Editing a minibinder against a histidine kinase

The target is a histidine kinase, modelled with this sequence: MPTPPVRTVAVIDDDRRVLTSLANLLASGGYGTRAYESALDFFSDGHSGLVCVITDLGMRPIDGIQVLDRTVHSDAATPVIIITGKPSEHAEDYYLQRGALGFFRKPVDGDALLDLLDSIA

The starting binder is: RKELLRKAKDLIKRLERVLREARRYPDSDMIMSAASNIIGFFQKVIEKFEGGDGGDLSEEDEELFEFAEENYEIYERTAERLERRVEELKQ

Every structure and binding outcome described here is predicted by computation rather than measured.

1. The binder's Asp27 only grazes target Thr3, and its Glu70 only grazes target Pro107. Does Asp27→His + Glu70→Gln help or harm predicted binding? Neither, really, so the starting design remains the current lead. Both new side chains stay just as marginal, which suggests that these two negative charges contribute little at the rim of the interface.

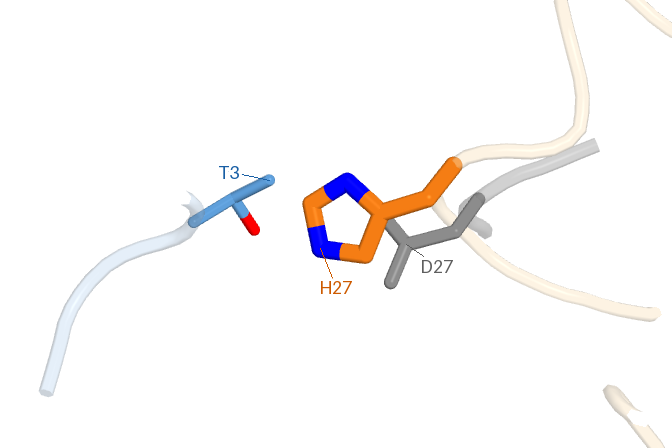
Asp27→His beside target Thr3, with the old side chain in gray, the new one in orange and the target in blue. Only one of the repeated predictions is pictured each time, with dashes for its possible hydrogen bonds; the text goes by what most predictions agree on, which may be fewer bonds.

2. Arg85, on the binder's third helix, hydrogen-bonds to the backbone of target Ala27 and rests against target Ser28. Is Arg85→His better than the current lead, worse or the same? Far worse, by prediction, and it is dropped. The variant cannot be placed reliably on the target. Histidine probably lacks the reach that lets arginine lie along the surface and donate a hydrogen bond.

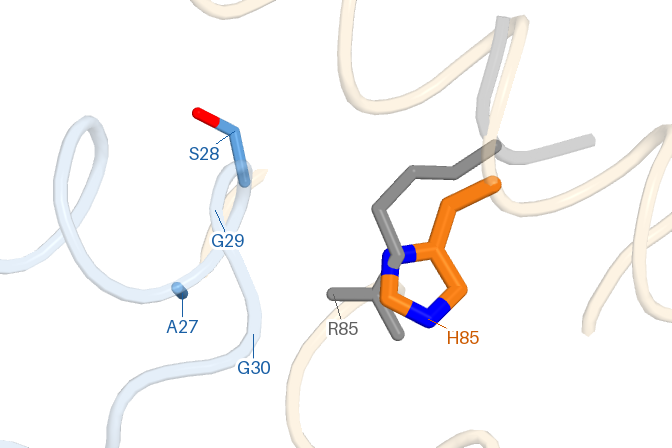
Arg85→His with target Ala27, Ser28, Gly29 and Gly30.

3. Met30, on the binder's second helix, nestles among target Val6, Ala27, Gly30 and Tyr31, while binder Pro26, Gly40 and Gly52 make no lasting target contact. Does Pro26→Glu + Met30→Leu + Gly40→Asn + Gly52→Asn make the binder stick better? No, predicted binding worsens, and the set is discarded. Leu30 meets only target Ala27 and Gly30. Elsewhere, binder Phe67 loses target Val18 and binder Ile74 loses target Leu25. The helices may have shifted, but no single edit can be blamed.

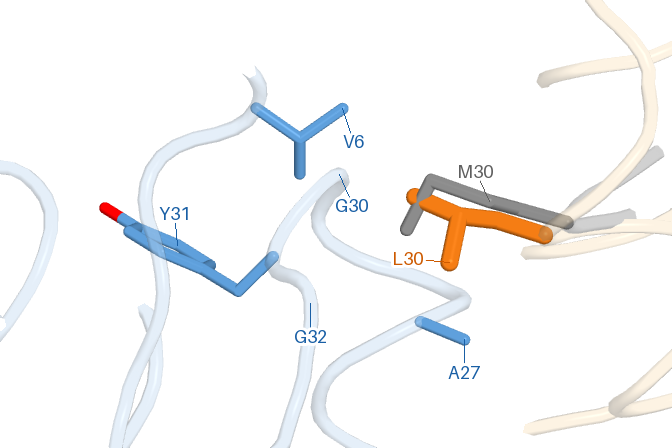
Met30→Leu with target Val6, Ala27, Gly30, Tyr31 and Gly32.

4. Binder Asn37 hydrogen-bonds to target Asn24. On the binder's third helix, Asn71 brushes target Pro107, Arg77 forms a salt bridge with target Asp111, and Thr78 sits against target Asn24 and Leu25. Is Asn37→Leu + Asn71→Gly + Arg77→Tyr + Thr78→Ile predicted to strengthen or weaken binding? To weaken it greatly, so the current lead stands. No dependable binding arrangement emerges. Losing the amide and the positive charge could both matter, and glycine tends to loosen a helix.

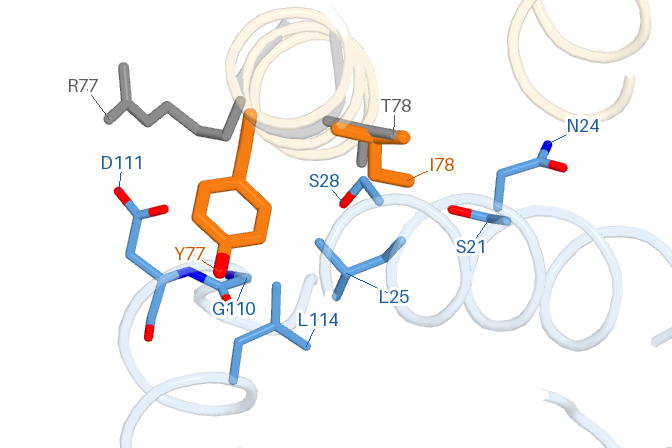
Thr78→Ile + Arg77→Tyr, overlaid on the earlier pose, with target Asn24, Leu25 and Asp111.

5. Leu82, on the binder's third helix, presses against target Ser28. Does Leu82→Ser leave binding intact? No, it is predicted to impair binding severely and is not kept. Ser82 scarcely reaches target Ser28, and binder Arg85 stops resting on that residue too. Leucine's nonpolar bulk probably fills this space and supports the arginine one helical turn away.

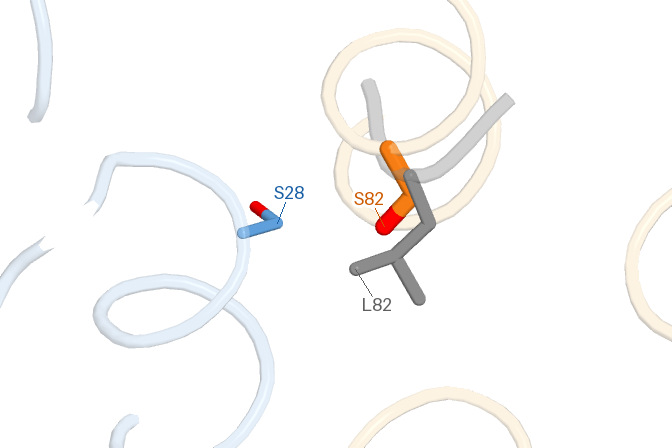
Leu82→Ser beside target Ser28.

6. Binder Met30 covers target Val6, Ala27, Gly30 and Tyr31, and binder Ala34 lies against target Asn24. Does Met30→Ile + Ala34→Ser help or harm? It harms predicted binding badly, and both edits are dropped. The binder's position becomes uncertain. Isoleucine branches next to the backbone and may fit poorly, while serine brings a hydroxyl into a close contact. Either could be responsible.

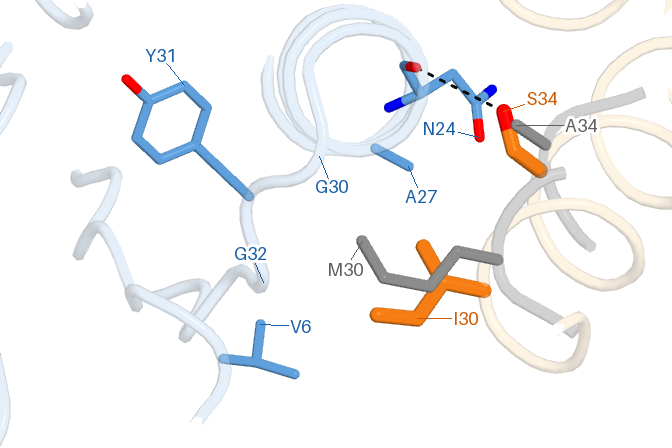
Met30→Ile + Ala34→Ser with target Val6, Asn24, Ala27, Gly30 and Tyr31.

7. On the binder's third helix, Glu70 skims target Pro107 and Tyr75 leans on target Ser21. How does Glu70→Met + Tyr75→Leu compare with the current lead? It is computed to be much worse and is set aside. The model finds no trustworthy placement, so there are no new contacts to explain the loss or to separate the two edits.

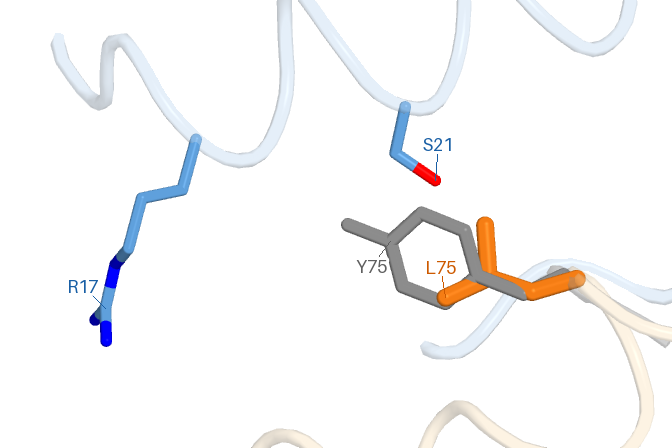
Tyr75→Leu with target Arg17 and Ser21.

8. Binder Met30 occupies the patch around target Ala27 and Tyr31, and binder Arg77 pairs with target Asp111. Does Met30→Thr + Arg77→Asn give a better grip? No, predicted binding is far worse, and the current lead stays. The complex has no well-defined geometry. Threonine offers less nonpolar surface and asparagine cannot form a salt bridge, so two separate holds may fail together.

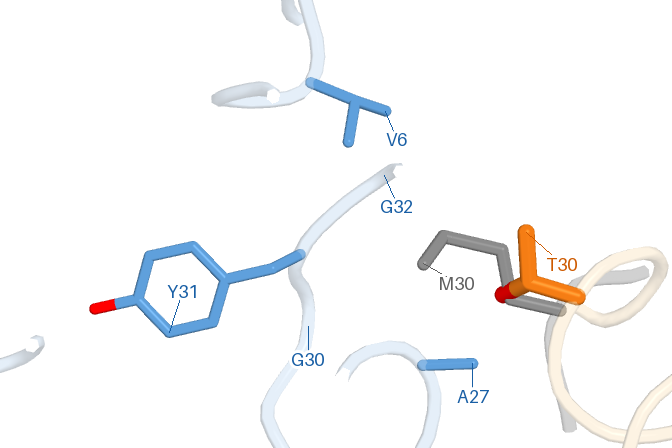
Met30→Thr with target Val6, Ala27, Gly30 and Tyr31.

9. Phe67, on the binder's third helix, lays its ring against target Arg17 and Val18. Is Phe67→Tyr expected to strengthen or weaken binding? To weaken it sharply, so this variant is passed over. Tyr67 still touches target Arg17 and hydrogen-bonds to its backbone, but loses target Val18. With these particular neighbours, the added hydrogen bond apparently does not repay the altered packing.

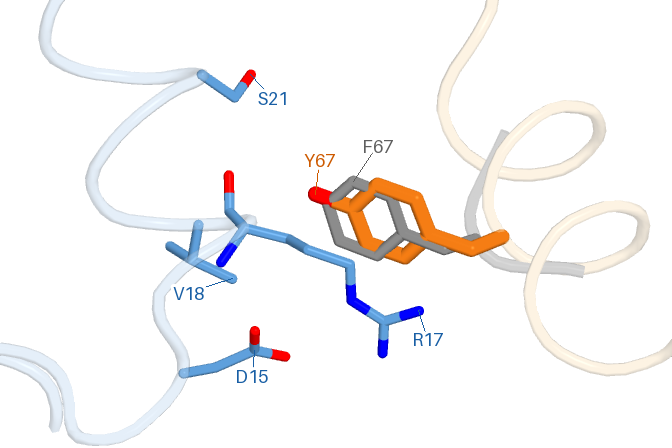
Phe67→Tyr with target Asp15, Arg17, Val18 and Ser21.

10. Binder Phe67 contacts target Arg17 and Val18, with binder Glu70 just reaching target Pro107. Does binding survive Phe67→Met + Glu70→Lys? No, modelled binding suffers heavily, and neither edit is kept. The binder has no clear seat on the target. A flexible chain may be a poor substitute for a flat ring, though the charge reversal could also contribute.

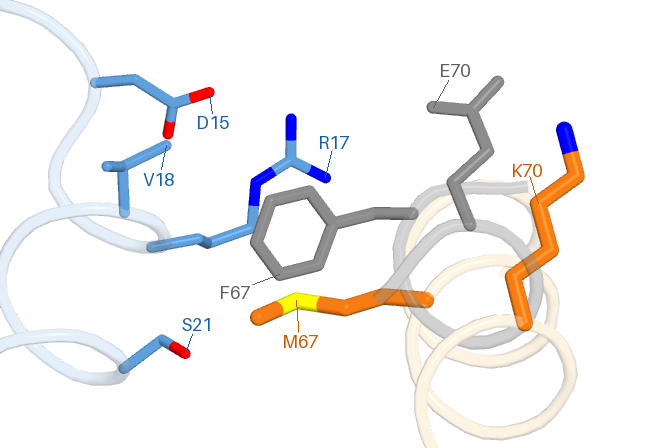
Phe67→Met + Glu70→Lys with target Asp15, Arg17, Val18 and Ser21.

11. Asn37, on the binder's second helix, shares a hydrogen bond with target Asn24. Does Asn37→Val help or harm? It does great harm to predicted binding and is rejected. No reliable complex is found. Valine's side chain cannot hydrogen-bond and is not especially comfortable in a helix, so this lone edit suggests that the target's amide needs a polar partner here.

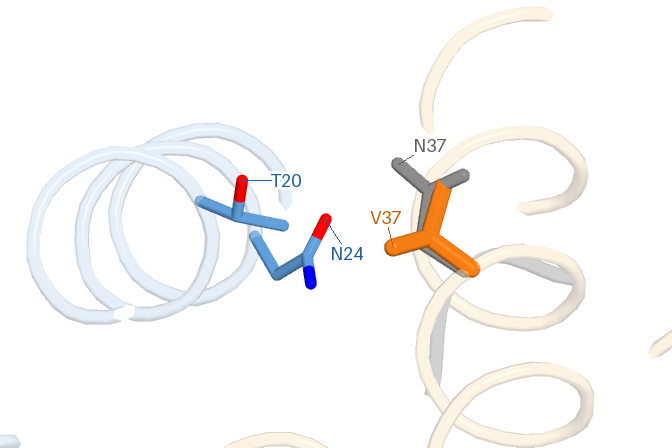
Asn37→Val, overlaid on the earlier pose, with target Thr20 and Asn24.

12. In the binder, Ala34 meets target Asn24, Leu64 grazes target Arg17, Tyr75 rests on target Ser21, and Arg85 engages target Ala27 and Ser28. Is Ala34→Leu + Leu64→Trp + Tyr75→Ala + Arg85→Leu better, worse or the same? Far worse in the prediction, leaving the current lead in place. The binding geometry is unresolved. Crowding where alanine sat and losing the arginine are plausible causes, but this step isolates neither.

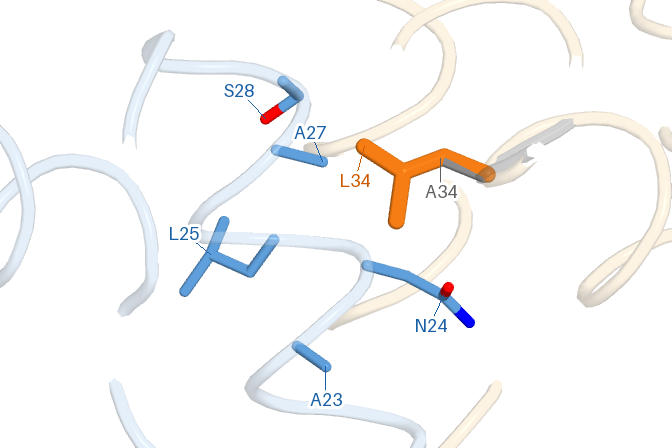
Ala34→Leu, overlaid on the earlier pose, with target Ala23, Asn24, Ala27 and Ser28.

13. Binder Arg77 offers its positive charge to target Asp111. Does Arg77→His make the binder hold more tightly? No, predicted binding falls steeply, and the edit is dropped. The model cannot settle where the binder sits. Histidine is shorter and mostly uncharged at neutral pH, so it probably cannot sustain the salt bridge.

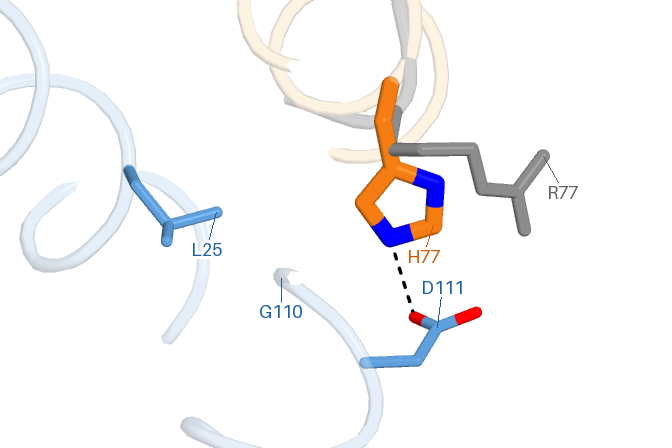
Arg77→His with target Leu25, Gly110 and Asp111.

14. Binder Ala34 touches target Asn24, binder Phe67 covers target Arg17 and Val18, and binder Thr78 meets target Asn24 and Leu25. Binder Arg81 lies across target Ser28 and Leu114 and forms a salt bridge with target Asp111. Is Ala34→Asn + Phe67→Lys + Thr78→Leu + Arg81→Tyr predicted to strengthen or weaken binding? To weaken it drastically, so nothing carries forward. No credible placement results. Possible causes include the lost charge pair, crowding around target Asn24, and repulsion between the new lysine and target Arg17.

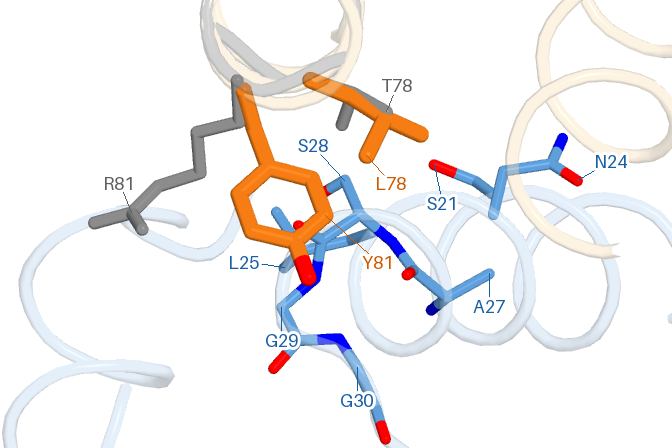
Arg81→Tyr + Thr78→Leu, overlaid on the earlier pose, with target Ser21, Asn24, Leu25 and Ser28.

15. Binder Met30 spans target Val6, Ala27, Gly30 and Tyr31. Does Met30→Leu alone leave binding intact? Yes, and it improves predicted binding, making this variant the current lead. Leu30 gives up target Val6 but keeps the rest, while binder Ile74 moves from target Leu25 to Pro107. Leucine suits a helix and is less flexible than methionine, so it may cost less to hold in place. The loss in step 3 therefore seems to involve the accompanying edits.

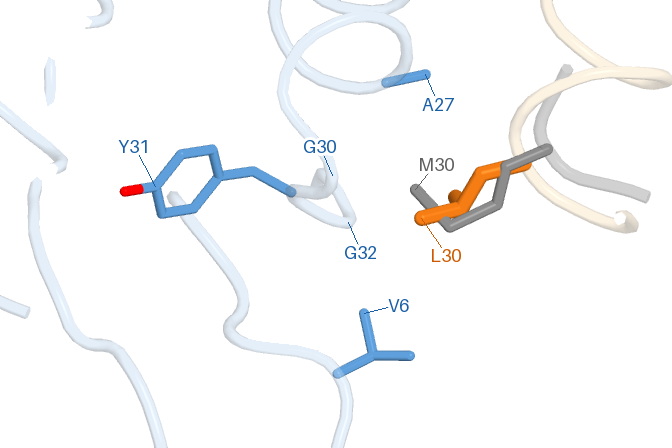
Met30→Leu with target Val6, Ala27, Gly30, Tyr31 and Gly32.

16. Binder Asn37 still hydrogen-bonds to target Asn24, and binder Leu64 lightly touches target Arg17. Does Asn37→Ser + Leu64→Phe help or harm? It harms predicted binding, and the pair is not adopted. Ser37 preserves the hydrogen bond and Phe64 remains peripheral, but binder Leu30 loses target Tyr31. Either the shorter polar side chain or the larger ring may nudge the binder out of its fit.

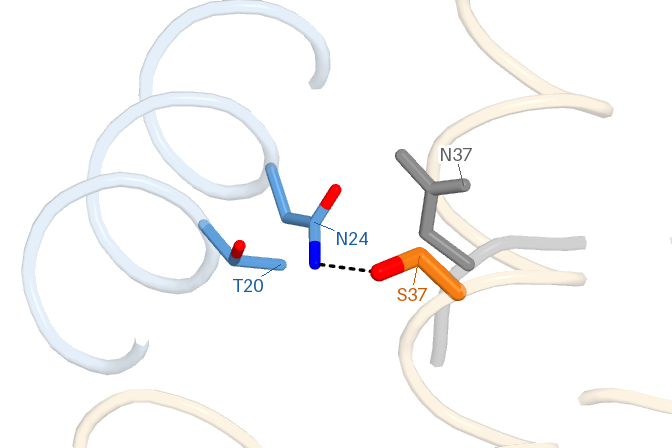
Asn37→Ser with target Thr20 and Asn24.

17. Ile38, on the binder's second helix, abuts target Asn24, and Ile74, on its third, now rests on target Pro107. Is Ile38→Met + Ile74→Leu better than the current lead, worse or the same? Better, as modelled, and both edits carry forward. Met38 stays against target Asn24, while Leu74 reaches target Leu25 and Val108. Leucine may fit that nonpolar patch more closely, and both replacements favor helices more than isoleucine does, so the credit cannot be divided.

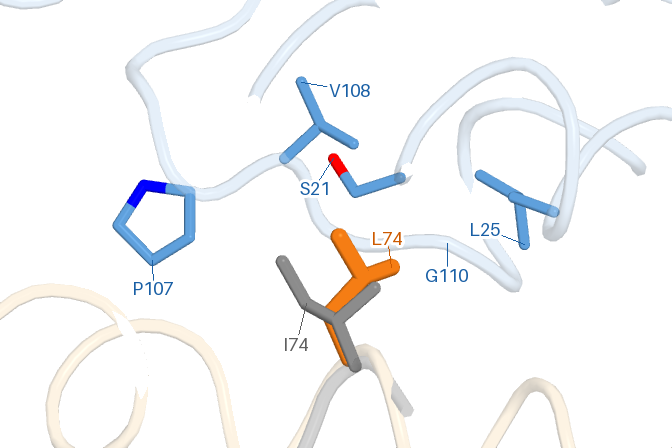
Ile74→Leu with target Ser21, Leu25, Pro107 and Val108.

18. In the binder, Phe49 has no persistent target contact, Glu63 brushes target Arg17, Phe67 covers target Arg17 and Val18, and Tyr75 leans on target Ser21. Does Phe49→Ile + Glu63→Ala + Phe67→Tyr + Tyr75→Ser make the binder stick better? Yes, predicted binding improves, and all four edits enter the current lead. Tyr67 lies against target Arg17 and hydrogen-bonds both to its backbone and to target Ser21. Ile49 and Ser75 make no lasting target contact, Ala63 stays marginal, and binder Arg81 leaves target Ser28. The same tyrosine fared badly in step 9. Shrinking binder residue 75 may now give it access to target Ser21, although the other edits, including those kept earlier, could also matter.

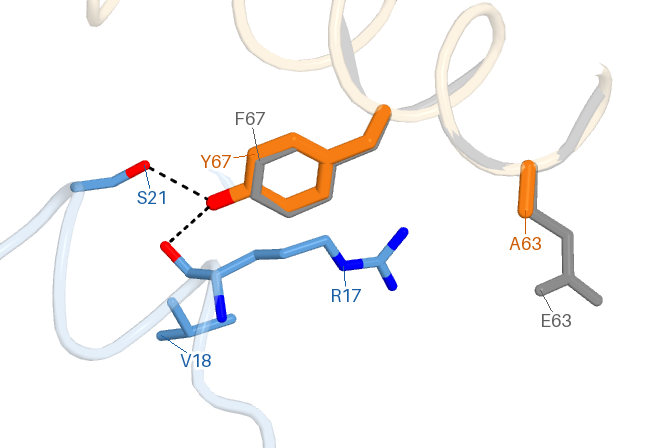
Phe67→Tyr + Glu63→Ala with target Arg17, Val18 and Ser21.

19. Asp27, in a binder loop, skims target Thr3, and binder Thr78 sits against target Asn24. Does Asp27→Leu + Thr78→Phe leave binding intact? No, it is predicted to impair binding severely, so the current lead is retained. The variant finds no dependable position. Since the loop residue tolerated a change in step 1, a bulky ring crowding the interface is the likelier cause, though it is not tested alone.

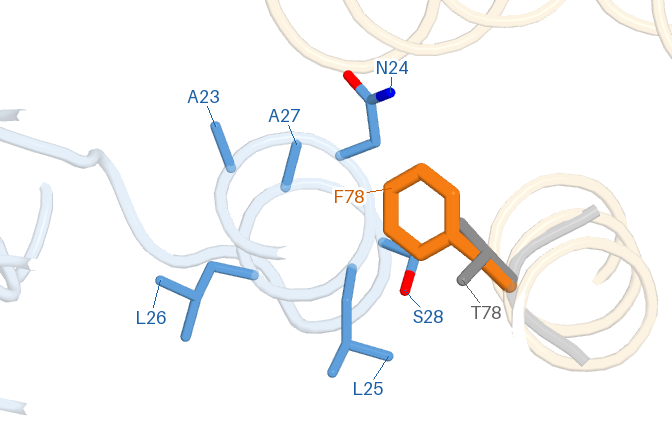
Thr78→Phe, overlaid on the earlier pose, with target Asn24, Leu25, Ala27 and Ser28.

The best design overall comes from step 18 and carries Met30→Leu + Ile38→Met + Phe49→Ile + Glu63→Ala + Phe67→Tyr + Ile74→Leu + Tyr75→Ser. It is predicted to bind far better than the starting design, and its interface is modelled with confidence.

Its sequence is: RKELLRKAKDLIKRLERVLREARRYPDSDLIMSAASNMIGFFQKVIEKIEGGDGGDLSEEDEALFEYAEENYELSERTAERLERRVEELKQ

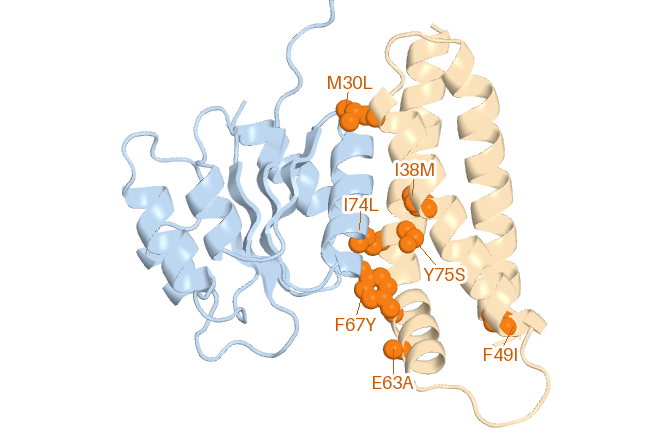
The whole final complex, with the target in pale blue, the binder in pale orange and side chains that differ from the start as orange spheres.

The predictions favor a binder that lays two helices along the target's Arg17 to Tyr31 stretch and reaches across to target Val108 and Asp111. On the binder's second helix, they favor leucine at 30 against target Ala27, Gly30 and Tyr31. Target Asn24 is surrounded by the binder's small Ala34, hydrogen-bonding Asn37 and nonpolar Met38, joined by a compact Thr78 from the third helix.

Elsewhere on that third helix, the favored design sets nonpolar Leu74 against target Leu25 and Val108, pairs Arg77 and Arg81 with target Asp111, and covers target Ser28 with Leu82 and Arg85. Binder position 67 does best with an aromatic ring, though tyrosine is favored only in a design where it also reaches target Ser21 and binder residue 75 is small.

The predictions argue most directly against histidine at binder positions 77 or 85, valine at 37 and serine at 82, each very costly alone. Less certainly, because they come in combinations, they also advise avoiding isoleucine or threonine at 30, nonaromatic residues at 67, and larger side chains at 34 or 78.